# Fitting a helical minibinder to holo-[acyl-carrier-protein] synthase

The starting design is a 90-residue minibinder that lays its second helix across a largely helical face of holo-[acyl-carrier-protein] synthase from Gammaproteobacteria.

Target sequence: MIVGLGNDLIRVSRIERVLARHGQRFIDRLLTDEERATLPAGARRANRMAKSFAAKEALVKALGCGFRDIDHRDCGVGRSEIGAPSLRFSPAVQALLRQRGISRTHLALTDDGDWVLATVILERD

Starting design: MKKLKKEFKNPEDRKLAKDLLNRLYVIGLLATSDGILTEEEMEKVLEKIFNRLVEDYGGSAKKAFEEDFKDVSDEEDPLEIIKNVLKEIN

Folding the sequences together gives this model.
């Protein structure tokens, strides 16, 4: 049973500007250690960070009212066994999702030109 | 983060306050790069939100979080929280 749905849309150029202005400070506040370890150099960096940001905001929206205080570093974007984008969670967030009875999370990412869209679905058994 | 330990002695409340402020900080960095506010204004906004959590809720971050979202419609986002507090400062 679907119990949450969220999306977020962001321009890669917006992420480029915040990287230019704030640099490593922004990276350190947004990305998990795992995400930082796989962050590409150069031109692809902003796109990867835009996808991470959008996914985390979509997750927060999917969780809904009364639970919107997840730190951006408490979840990360990784890949499933089949190579699809997936959310990874800190132990604290895993416990919180379990407490809410959320058994599955789904992440879809797409980009077109400067735009990135993330969609998150939360399921309860 | 020394002020968080001083004002929020309960570790659970401290984590909730930290998580909210960190999330707002990321949104604030985007807002400064968009020209919505200066970096100095962002720091003042975050300080005011921190002080409100302490003063209004006796250091109970959970209660403050619930009250903030109770008064916010399902459509309000973190950027609007920042903008509203900025109006109070200005």
């Amino acid at each position: 049973m679907i119990v949450g749905l969220g999306n977020d849309l962001i321009r890669v150029s917006r992420i480029e500007r915040v990287l230019a202005r704030h640099g490593q400070r922004f990276i350190d506040r947004l990305l998990t250690d795992e995400e930082r370890a796989t962050l590409p150099a150069g031109a692809r960096r902003a796109n990867r960070m835009a996808k991470s940001f959008a996914a985390k905001e979509a997750l927060v929206k999917a969780l809904g009212c009364g639970f919107r205080d997840i730190d951006h570093r408490d979840c990360g974007v990784g890949r499933s066994e089949i190579g699809a984008p997936s959310l990874r969670f800190s132990p604290a967030v895993q416990a919180l999702l379990r407490q809410r009875g959320i058994s599955r999370t789904h992440l879809a990412l797409t980009d077109d030109g400067d735009w990135v869209l993330a969609t998150v679905i939360l399921e309860r058994d | 983060m020394k002020k968080l330990k001083k004002e929020f002695k309960n570790p659970e409340d401290r984590k909730l306050a930290k998580d909210l402020l960190n999330r707002l900080y990321v949104i604030g960095l985007l807002a400064t790069s968009d020209g919505i506010l200066t970096e100095e204004e962002m720091e003042k906004v975050l300080e005011k939100i921190f002080n409100r959590l302490v003063e209004d809720y006796g250091g109970s971050a959970k209660k403050a979080f619930e009250e903030d979202f109770k008064d916010v419609s399902d459509e309000e986002d973190p950027l609007e929280i920042i903008k509203n507090v900025l109006k109070e400062i200005n």

In the middle of helix 2, the binder's V26, I27, L29 and L30 cover a hydrophobic patch formed by target V18, F26 and F53. Salt bridges surround it: binder R23, D34 and E39 pair with target E57, R14 and R25, respectively.

Each round makes one or more replacements in the running best. All structures and outcomes here come from a prediction model rather than measurement, so real binding may differ.

## Along helix 2

Round 1 makes S33→T near the end of the helix, where the serine rests against target R17 and V18. The design ranks better and becomes the running best. T33 keeps those neighbors, reaches target R21 and hydrogen-bonds to target H22, although binder D34 loses its salt bridge to target R17. Threonine's extra methyl probably adds packing while orienting the hydroxyl.

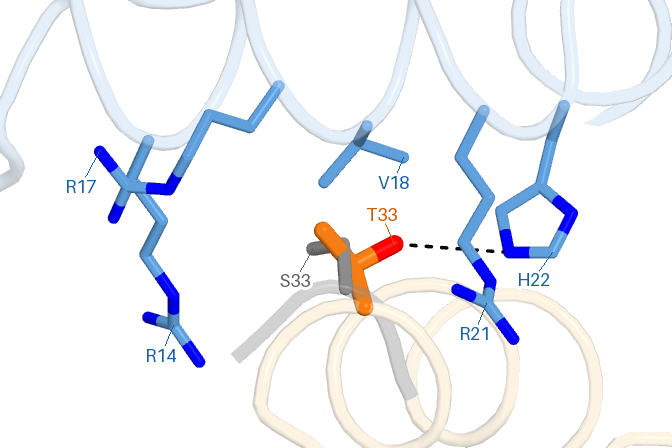
S33→T, with the old side chain in gray, the new one in orange, and target R14, R17, V18, R21 and H22 in blue. Only one of the repeated predictions is pictured each time, with dashes for its possible hydrogen bonds; the text goes by what most predictions agree on, which may be fewer bonds.

Round 2 changes that threonine again, T33→F, along with I81→M in helix 5, where the isoleucine touches target F67. The pair is predicted to weaken binding greatly. The model cannot place the binder reliably; a ring at 33 may be too bulky and cannot keep the hydroxyl's hydrogen bond, but M81 could also contribute.

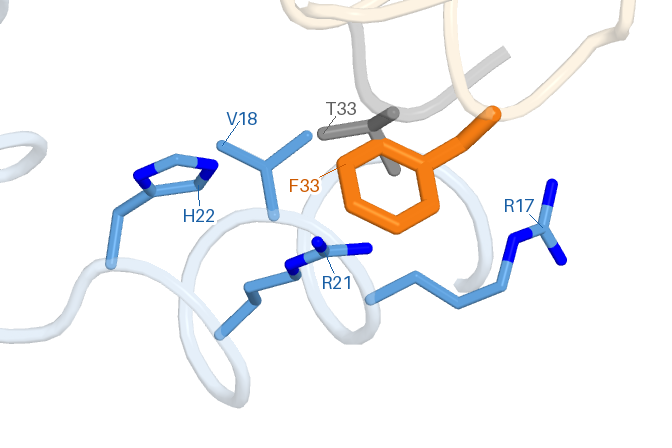
T33→F beside target R17, V18, R21 and H22.

Round 3 combines D19→K and D34→W. Binder D19 lies near the like charges of target D71 and D74, while D34 pairs with target R14. This variant ranks worse. K19 gains a salt bridge to target D74, but binder K15 loses its own. W34 lies against target R14 and V18 without the charge pairing, so lost polar contacts may outweigh the gains.

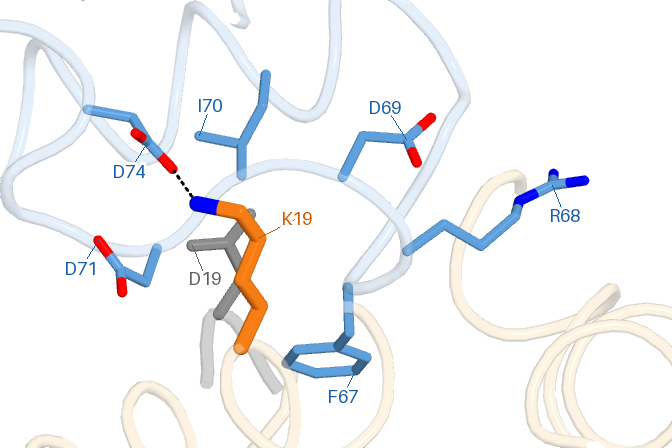
D19→K near target D69, I70, D71 and D74.

Round 4 tries V26→F, at a valine nestled among target R29, F53 and H72. By the model, the result is far less likely to bind. No dependable bound structure emerges, perhaps because a rigid ring cannot fit this central spot.

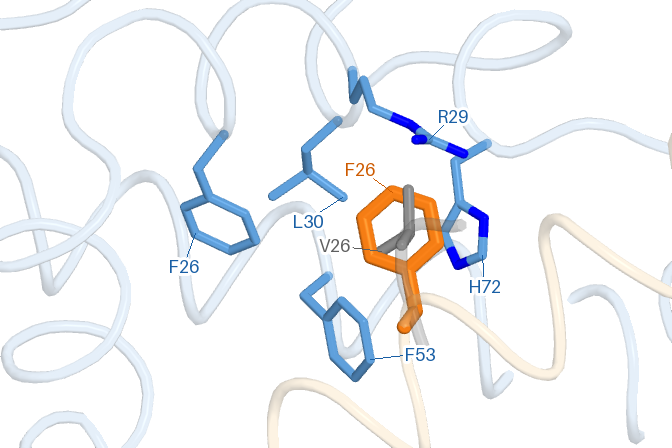
V26→F among target F26, R29, L30, F53 and H72.

In round 5 the replacement is L29→I. The leucine contacts target H22 and F26, and its backbone hydrogen-bonds to that histidine. The design ranks far worse, and its placement becomes uncertain. Isoleucine is the same size but branches nearer the backbone, which suggests that shape matters here.

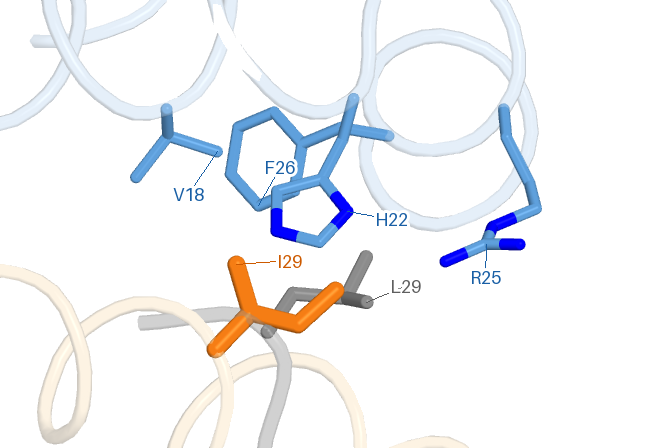
L29→I next to target V18, H22, R25 and F26.

## The central patch and a flanking loop

Round 6 brings R23→Y, V26→T and D74→N. Binder R23 pairs with target E57 and touches target V60, F67 and H72; V26 occupies the center; and the binder's loop residue D74 grazes target K61 and G64. The ranking is about the same, so the running best stays. Y23 hydrogen-bonds to target E57 and T26 to target R29, while N74 has no lasting contact. The new bonds may offset those that binder K18 and N22 lose with target D71.

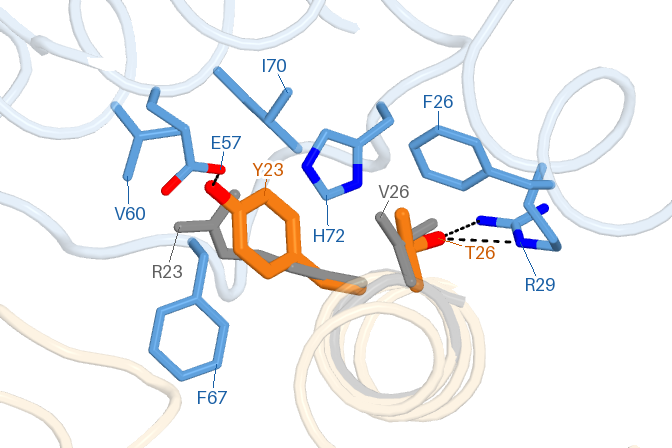
R23→Y and V26→T with target R29, E57, V60, F67 and H72.

Round 7 joins V26→A in the center with L30→F and E39→T. Binder L30 sits against target R14, V18, F26 and F53, and E39, on helix 3, pairs with target R21 and R25. This is expected to be a much weaker binder. There is no trustworthy pose to inspect; lost packing at 26 and lost charge at 39 are plausible causes, but the three effects cannot be separated.

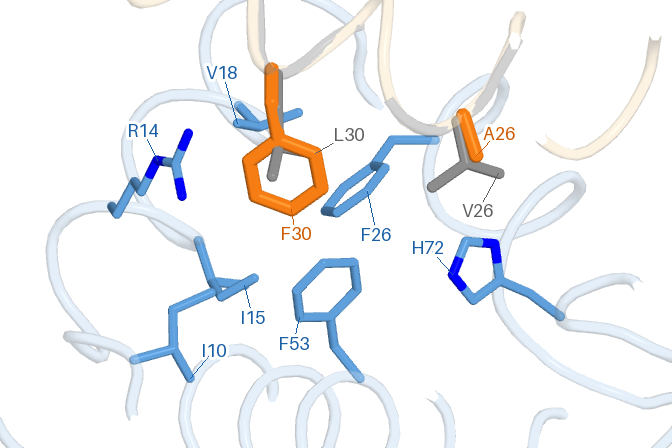
L30→F and V26→A amid target R14, I15, V18, F26, F53 and H72.

Round 8 tests the binder's D74→N alone, at its glancing contact with target K61 and G64. Predicted binding hardly moves, and the replacement is dropped. N74 only brushes target G64 and C65, as befits a peripheral position.

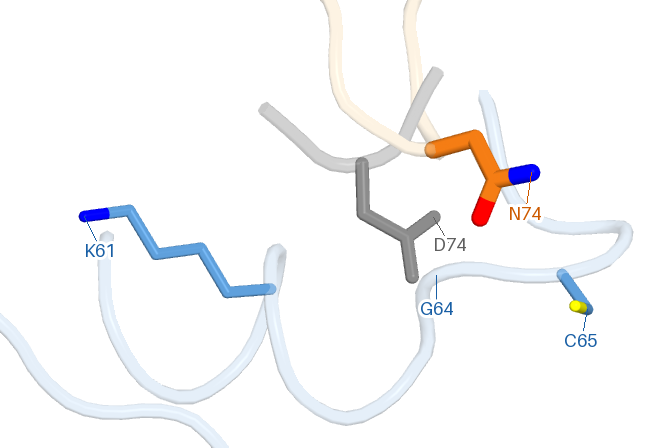
Binder D74→N near target K61, G64 and C65.

Round 9 returns to the valine between target R29, F53 and H72 with V26→M. It ranks level with the running best and is not kept. Methionine also reaches target F26 and L30, but binder K15 and K18 lose salt bridges. Its flexibility probably lets it fit where phenylalanine does not.

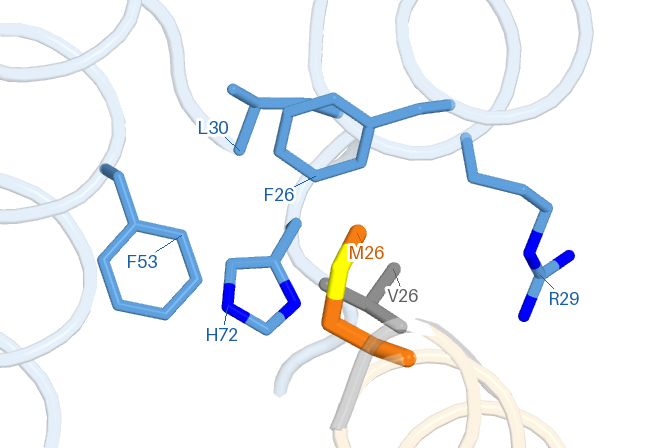
V26→M surrounded by target F26, R29, L30, F53 and H72.

## The polar stretch of helix 2

Round 10 makes N22→W, at an asparagine that hydrogen-bonds to both target R29 and D71. The replacement is predicted to weaken binding sharply, and the model settles on no clear complex. A bulky indole is unlikely to reproduce the small amide's two-way link.

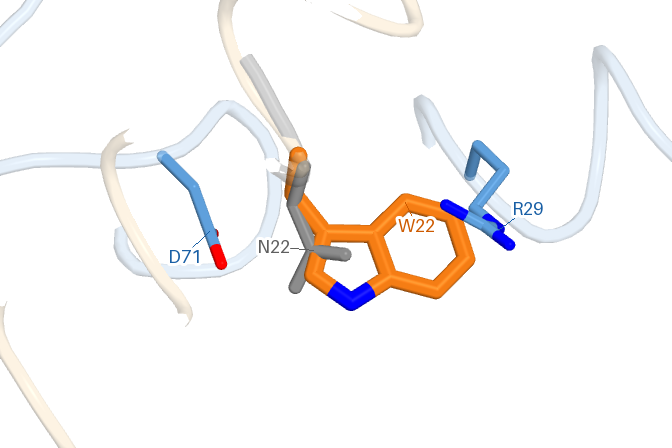
N22→W, laid onto the earlier design's pose, with target R29 and D71.

Round 11 tries N22→Y at the same link between target R29 and D71. It ranks far worse, again without a reliable pose. Tyrosine can donate and accept hydrogen bonds, but its ring probably carries the hydroxyl too far out.

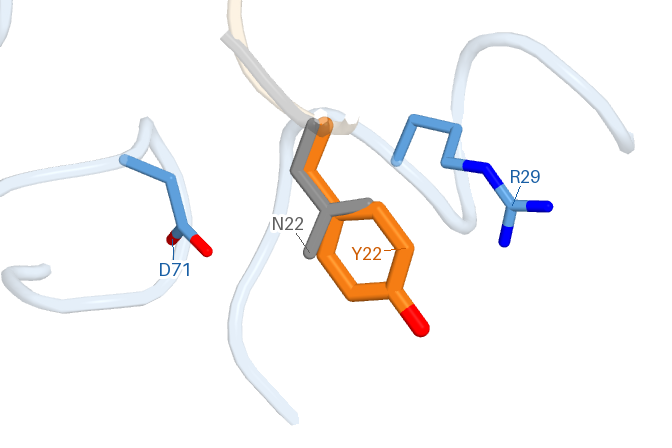
N22→Y beside target R29 and D71.

Round 12 combines R23→V, T33→R and E39→Q. The old residues make polar links to target E57, to H22, and to R21 and R25, respectively. The model finds this design much less likely to bind and cannot dock it with confidence. Adding a positive charge and removing a negative one beside the target's arginines may be costly, as may shortening residue 23.

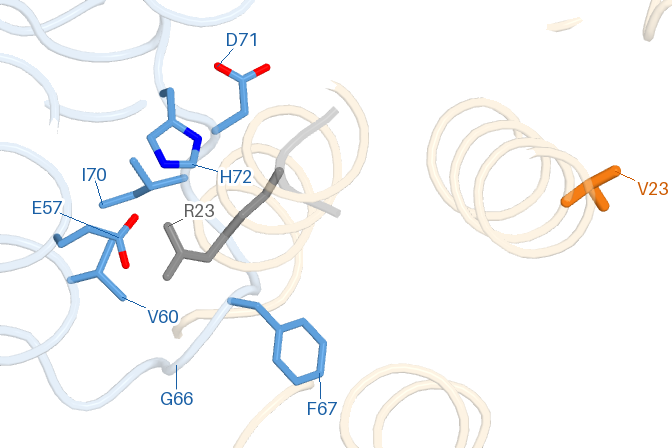
R23→V, laid onto the earlier design's pose, with target E57, V60, F67 and H72.

Round 13 makes R23→K alone, where the arginine meets target E57, V60, F67 and H72. The ranking is essentially unchanged, and arginine stays. Of those partners, K23 retains only F67, while binder E75 gains a salt bridge to target R14. The pairing with target E57 therefore looks dispensable.

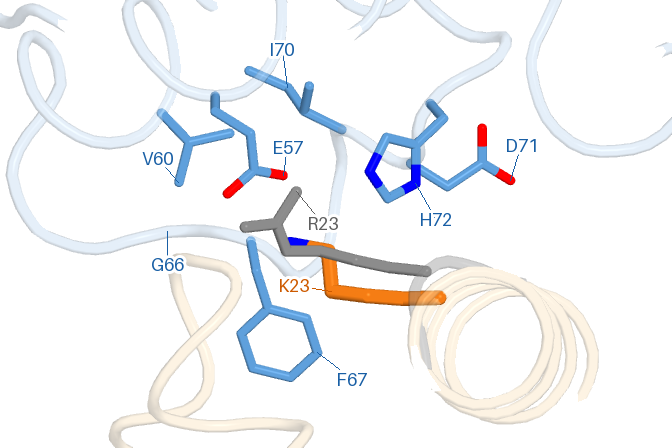
R23→K facing target E57, V60, F67 and H72.

## The hydrophobic patch and its charged rim

Round 14 makes D19→S, L30→F and P78→L. Binder D19 faces the target's acidic loop, L30 covers the hydrophobic patch, and P78 touches target F67. The design is expected to be a much stronger binder, and all three replacements carry forward.

S19 hydrogen-bonds to the backbone of target D69 and removes a negative charge from beside target D71 and D74. F30 keeps leucine's partners and adds target I15, while L78 makes no lasting contact. Binder R23 also loses its salt bridge, and binder E75 gains one to target R14. Less repulsion and fuller packing are likely reasons, though neither is isolated. F30 can evidently fit, which points toward its companions as the trouble in round 7.

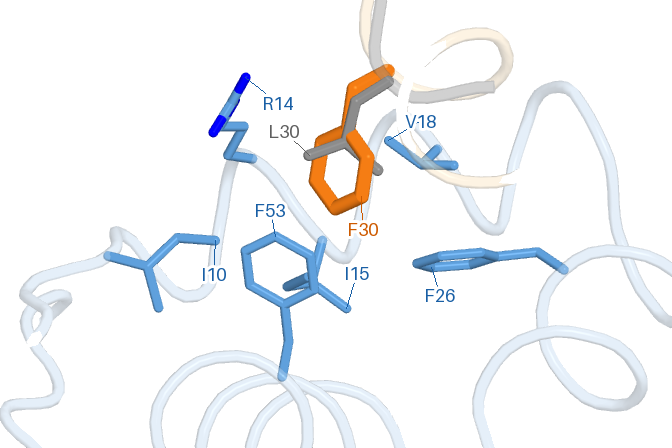
L30→F against target I10, R14, I15, V18, F26 and F53.

Round 15 pairs D34→E, at the salt bridge to target R14, with S60→N, in a binder loop without steady target contact. Together they are predicted to strengthen binding, giving a new running best. E34 keeps the same bridge and N60 stays unengaged, so the contacts do not explain the gain.

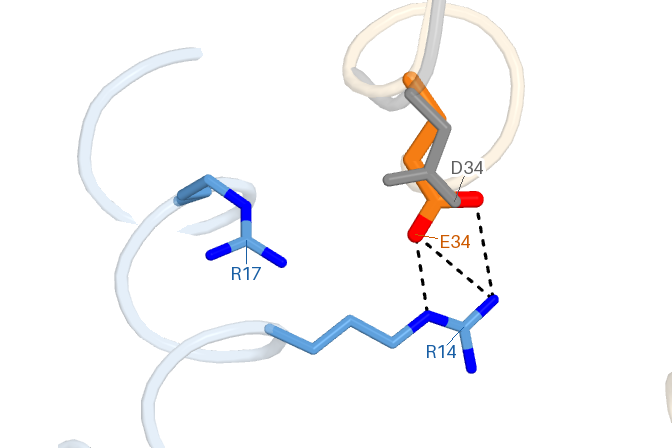
D34→E alongside target R14 and R17.

Round 16 makes Y25→D and D71→Y. Binder Y25 leans on target R29, and the binder's D71 sits in a loop with no regular target partner. The design ranks about the same, and neither replacement is kept. D25 forms salt bridges with target R25 and R29, and Y71 skims target C65 and R68. Binder N22 loses its hydrogen bond to target R29, so one interaction may simply be traded for another.

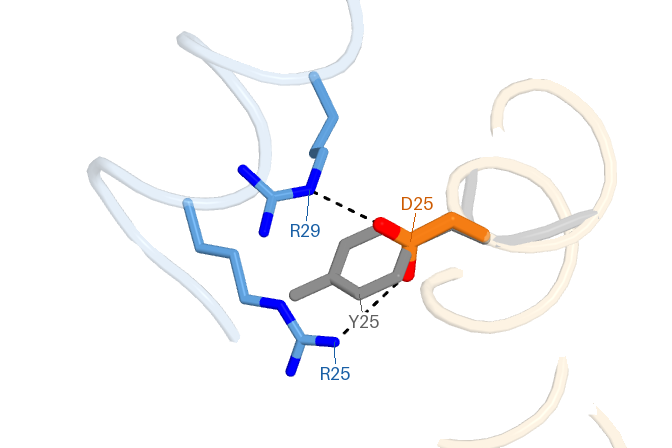
Y25→D with target R25 and R29.

## The whole interface

The overall best is the design from round 15, which ranks far better than the start. It carries D19→S, L30→F, S33→T, D34→E, S60→N and P78→L.

Final design: MKKLKKEFKNPEDRKLAKSLLNRLYVIGLFATTEGILTEEEMEKVLEKIFNRLVEDYGGNAKKAFEEDFKDVSDEEDLLEIIKNVLKEIN

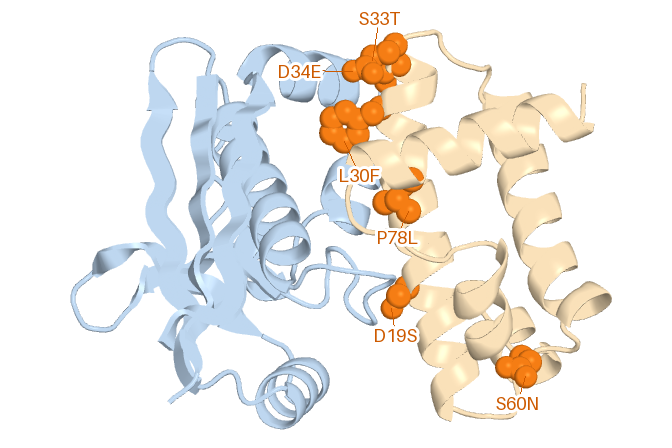
The final complex, with the target in pale blue, the binder in pale orange, and side chains that differ from the start as orange spheres.

The predictions favor a binder whose helix 2 fits the target's hydrophobic patch closely. That means leucine rather than isoleucine at 29, and valine or flexible methionine rather than phenylalanine at 26. The place for an aromatic ring appears to be 30, although its gain comes only alongside other replacements. At 33, threonine offers both packing and a hydrogen bond, while designs with large residues there fare poorly.

Around that core, the predictions favor acids at binder positions 34 and 39, facing the target's arginines, and a small neutral residue at 19, facing its acidic loop; these preferences also rest on combined replacements. Position 23 accepts arginine, lysine or, in one combination, tyrosine, and the charge at binder position 74 matters little. Position 22 is best left as asparagine linking target R29 and D71, and large aromatics there are to be avoided.